# Fitting a minibinder to a dienelactone hydrolase domain

This site asks a binder to do two chemical jobs at once. It must cover exposed nonpolar side chains on a helix, and it must meet neighboring loops whose polar and charged groups need partners when they lose water. The target is a dienelactone hydrolase domain-containing protein from flowering plants (Mesangiospermae), and the binder is a helical protein of 67 residues.

Target sequence: MATSSHCFENPPALEPASGGGEVVDDFGGQKAYITGSAGSKAAVVLISDAFGFEAPNLRKIADQVASSGYFVVVPDFLHGDPYDLSSSNPGMWIQAHNPQNAFKEAKPVIAAIKEKGVSRIGAAGYCWGAKVVVELAKVHEIQAAVLLHPSLLTDDDIKEVKCPISILGAEIDRSSPPELLKQFGQILSANSEIDHFVKIFPGVAHGWAVRYSDDDASAVASAKEALQDMSHWFNKYLD

Starting binder: MERVREYIRENGGDLSEEDIEYLLFLFEDVSEEEVFEVLDEISVENLFYFIAYDLGYNREAFLEFVR

The predicted pose of the binder on its target:
Amino acid sequence: MATSSHCFENPPALEPASGGGEVVDDFGGQKAYITGSAGSKAAVVLISDAFGFEAPNLRKIADQVASSGYFVVVPDFLHGDPYDLSSSNPGMWIQAHNPQNAFKEAKPVIAAIKEKGVSRIGAAGYCWGAKVVVELAKVHEIQAAVLLHPSLLTDDDIKEVKCPISILGAEIDRSSPPELLKQFGQILSANSEIDHFVKIFPGVAHGWAVRYSDDDASAVASAKEALQDMSHWFNKYLD
Amino acid sequence: MERVREYIRENGGDLSEEDIEYLLFLFEDVSEEEVFEVLDEISVENLFYFIAYDLGYNREAFLEFVR
Repeated sequence: MATSSHCFENPPALEPASGGGEVVDDFGGQKAYITGSAGSKAAVVLISDAFGFEAPNLRKIADQVASSGYFVVVPDFLHGDPYDLSSSNPGMWIQAHNPQNAFKEAKPVIAAIKEKGVSRIGAAGYCWGAKVVVELAKVHEIQAAVLLHPSLLTDDDIKEVKCPISILGAEIDRSSPPELLKQFGQILSANSEIDHFVKIFPGVAHGWAVRYSDDDASAVASAKEALQDMSHWFNKYLD
Repeated sequence: MERVREYIRENGGDLSEEDIEYLLFLFEDVSEEEVFEVLDEISVENLFYFIAYDLGYNREAFLEFVR
């Protein structure tokens, strides 16, 4: 029975696993999408971009990470107020959703994961969420970090990172242009205490890892490559 | 907001006066204290690029409106 369930016969895709996860009203004080087994030995927190934890592709990513053997939590750090292109005021939005607030809220979420017996916790963040992950990486709350098309980062943020960190950037990105991410790599190379990885994905723009149409095969392939690189990083440092 | 304007001018790198006016417009309904809470954590240039490119707010329509 189990020997007929080979990974290559059902290769992972950006489609959700059968059954998916569930939204809970309170995980460590936050509404969250939960997927994977609570009995897993490692967990991953996925932190959304400005468009929030209900984004369909983020849910697909969460299910794919869970299918690799992780307990996955996608908290709603935007509190039901994702950025809305048609109605949101950007200044009021960023004031209401300063990443420092989500950093503070992430600590009880991590504590709730630990209370389930999980010893190894990684985090990945998209755009706005990458700033939250970097803040967590400064304070020994997580054992591995992945940043995808990050925004809002400075050299000082990178200088203070204390866990293995992978930075996956887009060739076309004004918030994190390739030269800035290469500079981050140089800063990280001077730190002999942690491993790092920096990769610039050719031919893609900011948002590619989580915002793509299923009808665009090239975009799907590029987003899958980012998911594979992220999964490889977590496999390396969370086991 | 005069303190915020001075801060953005001094810390905005190569942002143009039009970009500075754009940022001030985005914060016109936000208290000075609250704006500085954002700027304590987010550099002026990062804030501009996040709003203009990652959120996709239409800066050109704003500039035509205020001319």

Every structure and binding effect here is computed rather than measured. Each trial mutates the incumbent, the best design so far. Residues belong to the binder unless marked as the target's.

## The pocket and its rim

Trial 1 combines N46W, F50V and D54Q. N46 hydrogen-bonds to the backbone of target L153, F50 sits in a pocket of target W93, I94, C127, W128 and L152, and D54 hydrogen-bonds to target S151, S175 and H206. The variant scores far below the starting design. It has no reliable modelled pose, so lost packing and hydrogen bonding are only a plausible explanation.

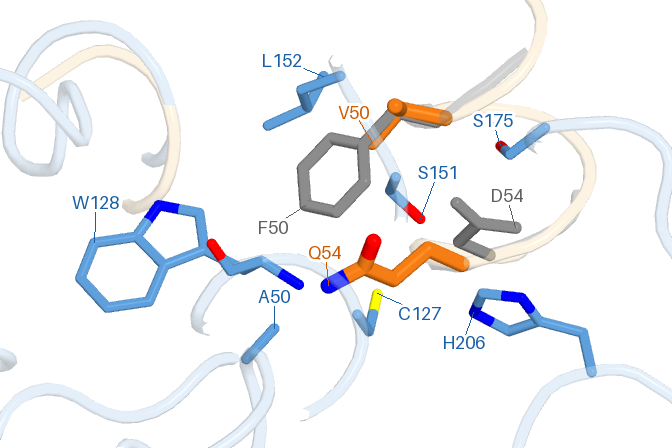
D54Q and F50V overlaid on the earlier pose near target W128, S151 and H206, with old side chains gray, new ones orange and target residues blue. The close-ups each come from a single predicted structure, whose polar contacts are dashed; some don't hold up in repeat predictions, and the text doesn't count them.

Trial 2 makes L26V and E41F. L26 touches target P90, while E41 lies on the rim against target N98 and Q100, near the like charge of target E135. The pair is predicted to be strongly beneficial and becomes the incumbent. V26 still touches the proline, and F41 spreads across target P99, Q100, K131 and E135. Broader packing may help, though the smaller residue at 26 could also contribute.

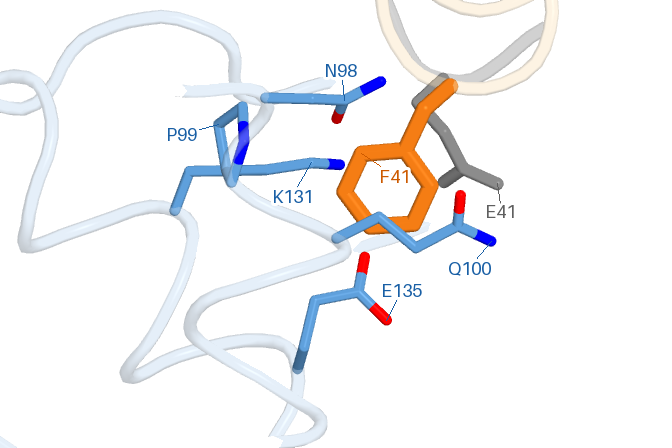
E41F beside target N98, P99, Q100, K131 and E135.

Trial 3 pairs I51W, at a contact with target P90, with D54T, at the aspartate bonded to target S151, S175 and H206. The calculation strongly disfavors it. No dependable pose emerges; threonine may lack the charge and reach for those bonds, or tryptophan may crowd the proline.

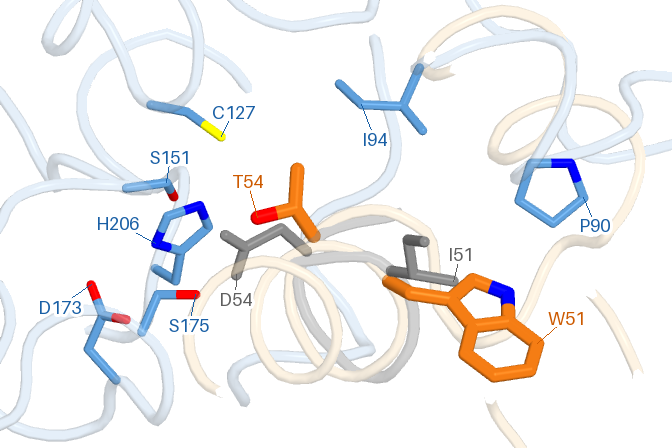
D54T and I51W overlaid on the earlier pose near target P90, S151, S175 and H206.

Trial 4 introduces L47E, F50I and Y57S. L47 rests on target I94, F50 fills the pocket, and Y57 touches target P90. These mutations are predicted to be very harmful. The binder cannot be placed reliably, perhaps because it loses aromatic surface and brings a charge to a nonpolar patch.

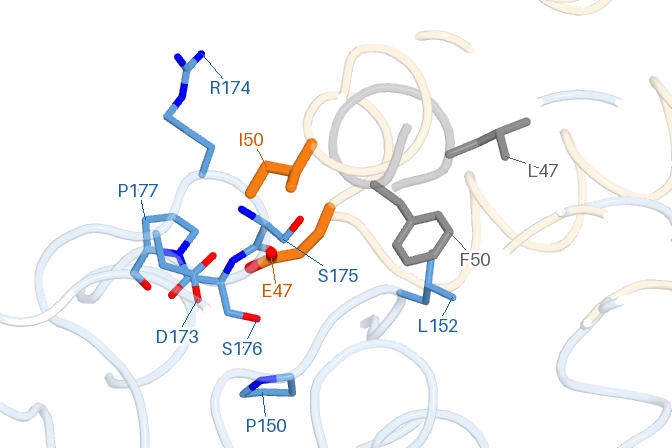
F50I and L47E overlaid on the earlier pose, with target L152, D173, R174 and S175.

Trial 5 puts F50D in the pocket, alongside E34R and Y57F, whose original residues touch target Q95 and P90 respectively. Binding is predicted to weaken greatly. The pose is again uncertain, and burying a carboxylate among nonpolar groups is a likely cost.

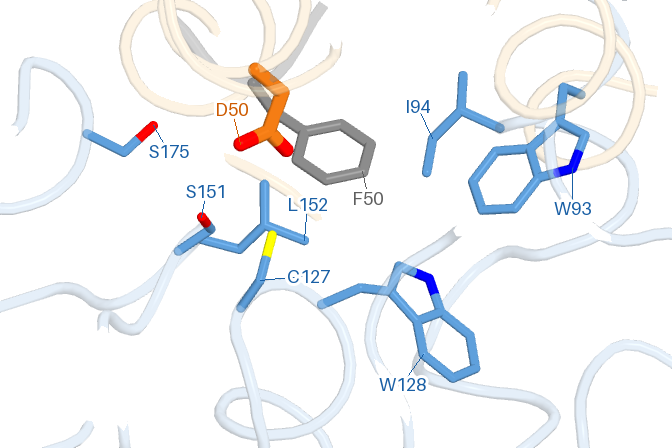
F50D overlaid on the earlier pose among target W93, I94, W128 and L152.

## The target helix and flanking loops

Trial 6 makes S16D, V26A and F41D. S16 has no lasting target contact, V26 touches target P90, and F41 covers the rim. The set is predicted to be neutral, so the incumbent stays. A26 forms a backbone hydrogen bond with target G91, and D41 hydrogen-bonds to target N98, possibly offsetting the lost ring. Since an acid is tolerated here, charge removal alone is an unlikely explanation for trial 2.

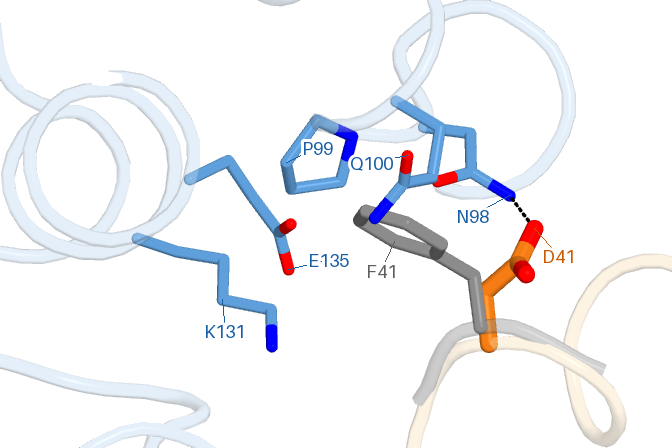
F41D beside target N98, P99 and Q100.

Trial 7 combines E34D, A52V and Y57F. E34 meets target Q95, Y57 meets target P90, and A52 has no regular partner. The variant scores about level with the incumbent. Its contacts persist, suggesting that neither glutamate's length nor tyrosine's hydroxyl matters much here.

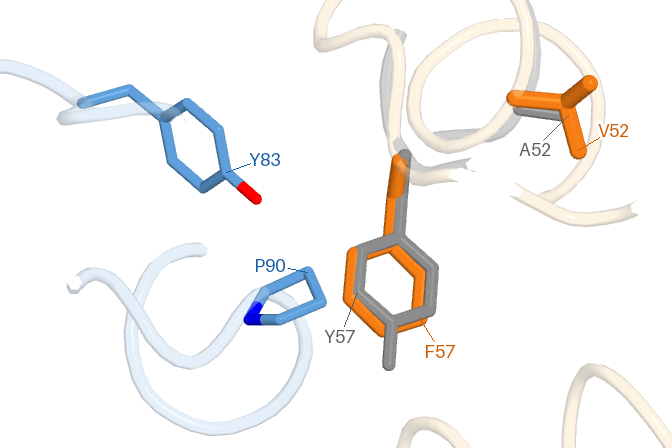
Y57F and A52V with target Y83 and P90.

Trial 8 joins F41N, on the rim, to N46D, where asparagine hydrogen-bonds to the backbone of target L152 and L153. The pair is predicted to be deleterious. N41 touches only target Q100, and D46 rests on target L152 without those bonds. Reduced rim packing or a charge beside backbone carbonyls could be responsible.

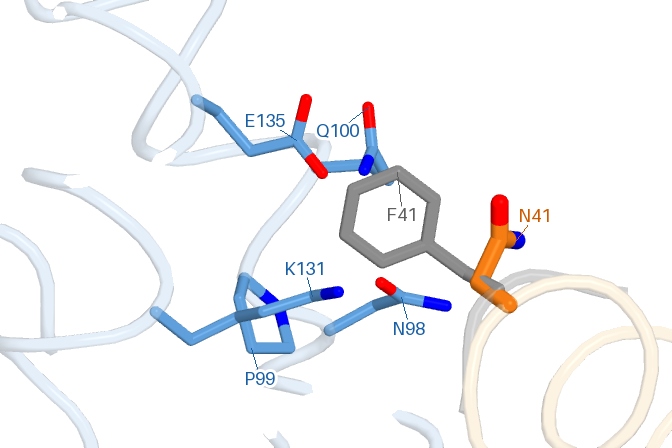
F41N with target P99, Q100, K131 and E135.

Trial 9 revisits F41D on the rim and adds S43D, where serine grazes target T154. The calculation has no clear preference. D43 remains a glancing contact, while D41 again hydrogen-bonds to target N98. That bond, absent with N41, may compensate for lost packing.

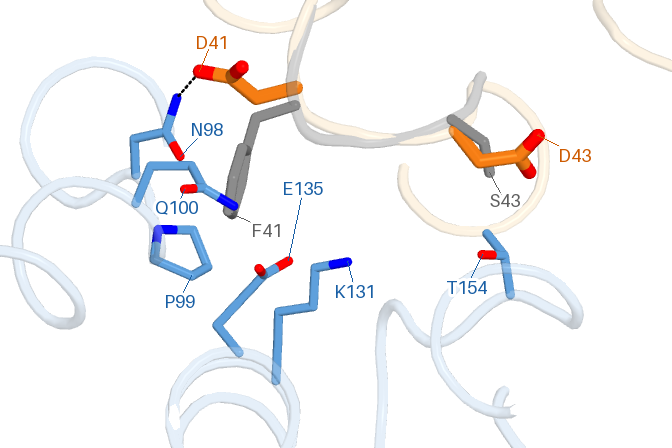
F41D and S43D with target N98, Q100 and T154.

Trial 10 makes V26I, E34D and Y53R. V26 and E34 touch target P90 and Q95, and Y53 lies against target R174 and hydrogen-bonds to it. This variant scores far below the incumbent. I26 and D34 keep their partners, but R53 puts positive charge beside the target arginine. Repulsion is a likely cause, although added bulk at 26 may matter too.

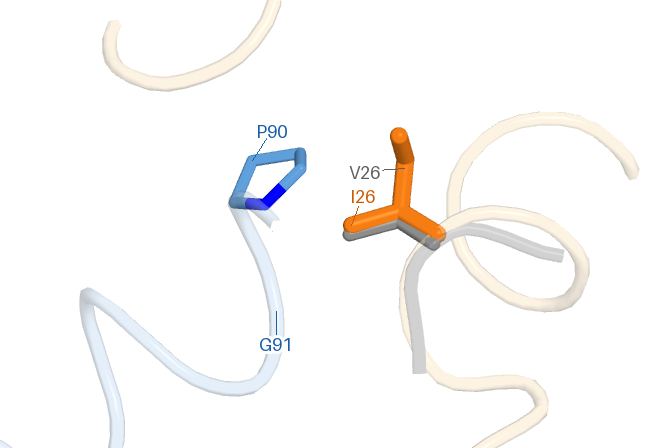
V26I beside target P90 and G91.

Trial 11 pairs F41Y, at the ring covering the rim, with A52W, at a position without steady target contact. It is predicted to weaken binding sharply. Y41 touches target N98 and Q100 but leaves target P99, K131 and E135. The hydroxyl may displace the ring, or tryptophan may disturb the binder's own packing.

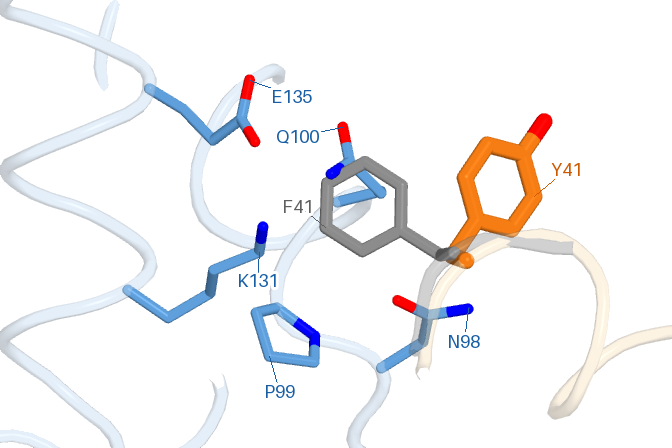
F41Y with target N98, P99, Q100, K131 and E135.

Trial 12 adds a hydroxyl in the pocket with F50Y and removes one at the contact with target R174 through Y53F. The calculation heavily disfavors the exchange. No trustworthy pose results; the pocket may reject a polar tip, or the hydrogen bond from Y53 may be missed.

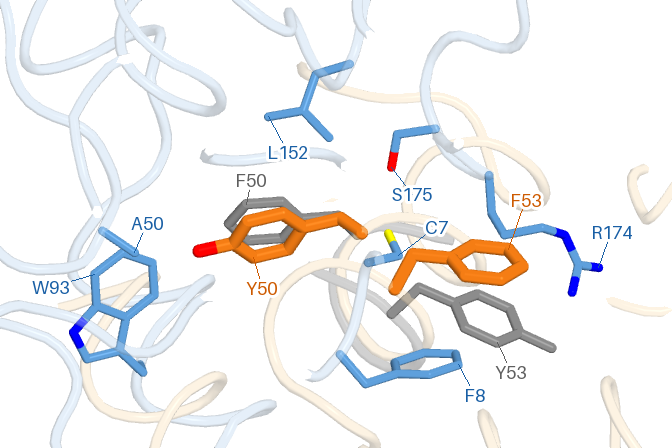
F50Y and Y53F overlaid on the earlier pose near target W93, L152 and R174.

## Around the edges of the interface

Trial 13 combines S43E, A61D and F65A. S43 only brushes target T154, and neither A61 nor F65 holds a target contact. The set is predicted to be helpful and becomes the incumbent. E43 now packs against target T154, perhaps thanks to its greater reach, while I42 loses contact with target P99. The other mutations could act through the binder's fold.

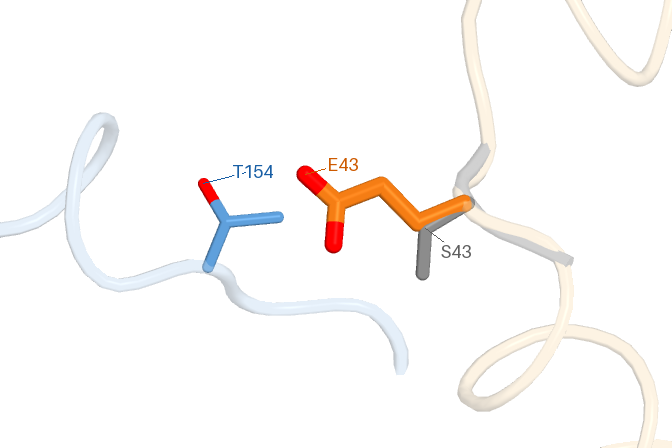
S43E beside target T154.

Trial 14 makes E34Q and Y57F, at contacts with target Q95 and P90. Predicted binding hardly changes. Both contacts survive, so the charge at 34 appears dispensable.

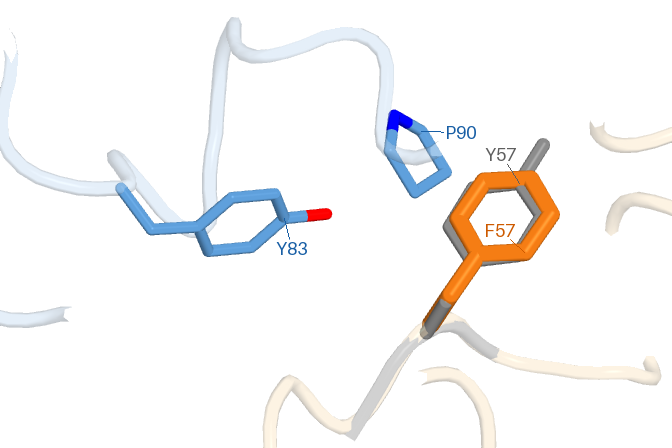
Y57F with target Y83 and P90.

Trial 15 introduces N46A, Y49K and Y57F. N46 bonds to the backbone of target L152 and L153, Y49 lies on target R174, and Y57 touches target P90. Together they are predicted to be neutral. A46 still touches target L152, K49 shifts to target S175, and F57 keeps its partner. The backbone bonds disappear, as does the bond from D54 to target H206, suggesting that not every modelled hydrogen bond is needed.

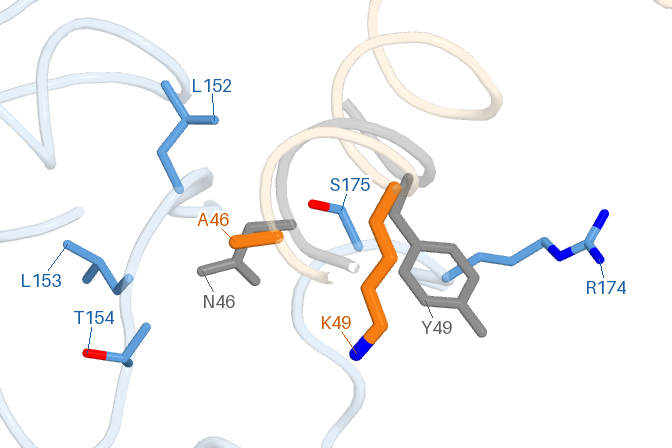
N46A and Y49K with target L152, L153, R174 and S175.

Trial 16 makes E34I and L55I, whose original residues touch target Q95 and Y83 respectively. The pair is predicted to be highly deleterious. Both partners are retained, so the contacts do not explain the drop. Isoleucine branches close to the backbone and may fit these helical positions poorly.

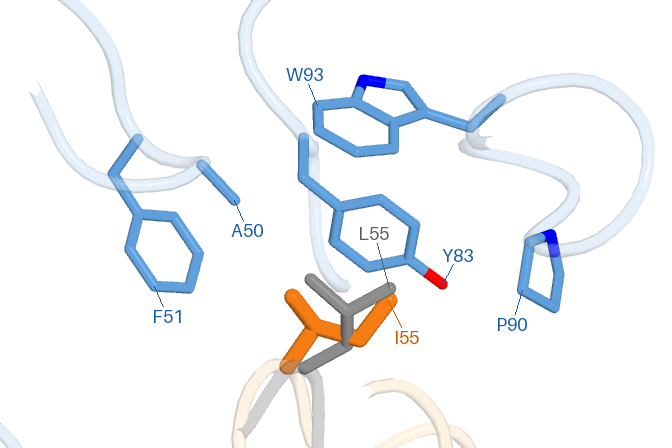
L55I with target Y83, P90 and W93.

Trial 17 couples Y57F, at the contact with target P90, to N58T, at a loop position with no regular target partner. It scores roughly the same as the incumbent. F57 stays on the proline, and L55 gains a contact with target W93 that apparently adds little.

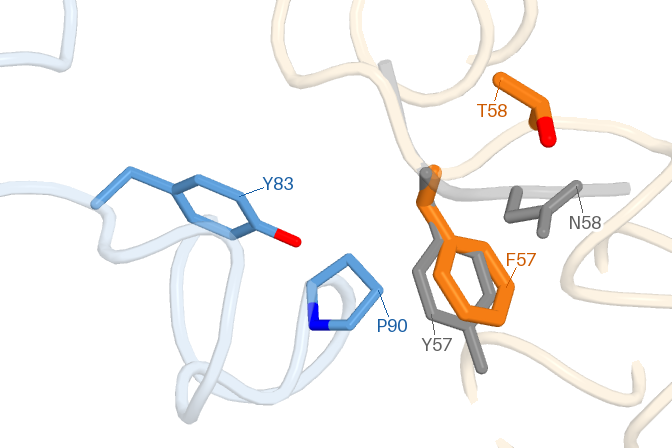
Y57F and N58T with target Y83 and P90.

Trial 18 tests N46A and Y57F, at the backbone-bonding asparagine and the ring on target P90. The pair is predicted to be harmless but brings no clear gain. A46 and F57 retain their packing, and I42 regains target P99. Lost hydrogen bonds at 46 are therefore unlikely to explain trial 8 by themselves.

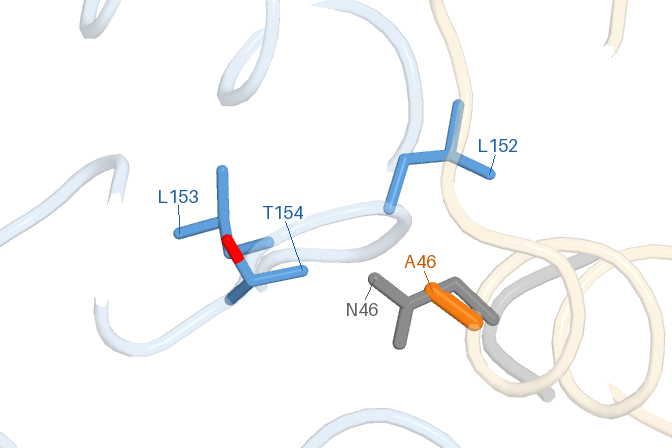
N46A beside target L152, L153 and T154.

## What this target wants from a binder

The best design comes from trial 13 and carries L26V, E41F, S43E, A61D and F65A. It scores far above the start, with a confidently predicted interface.

Final binder: MERVREYIRENGGDLSEEDIEYLLFVFEDVSEEEVFEVLDFIEVENLFYFIAYDLGYNREDFLEAVR

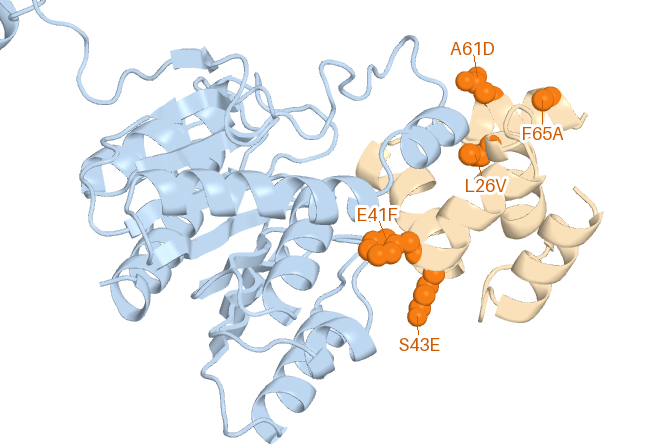
The final complex, with the target pale blue, the binder pale orange and side chains that differ from the start as orange spheres.

The predictions favor phenylalanine at 50, in the pocket by target W93 and W128, and aspartate at 54, facing target S151, S175 and H206. Every variant altering either scores far lower, although mutations always come in groups, so individual roles remain inferences. Nonpolar F27, V38, I42, L47 and I51 cover the target helix around them.

At the margins, the calculation favors a small residue at 26 together with phenylalanine at 41, where a hydrogen-bonding aspartate is also tolerated. It favors glutamate at 43 in company with D61 and A65. There is room for aspartate or glutamine at 34, alanine at 46, lysine at 49 and phenylalanine at 57.

The disfavored combinations suggest avoiding charge against the nonpolar patch, arginine beside target R174, tryptophan at 51 or 52, and the pairings of N41 with D46, Y41 with W52, and I34 with I55.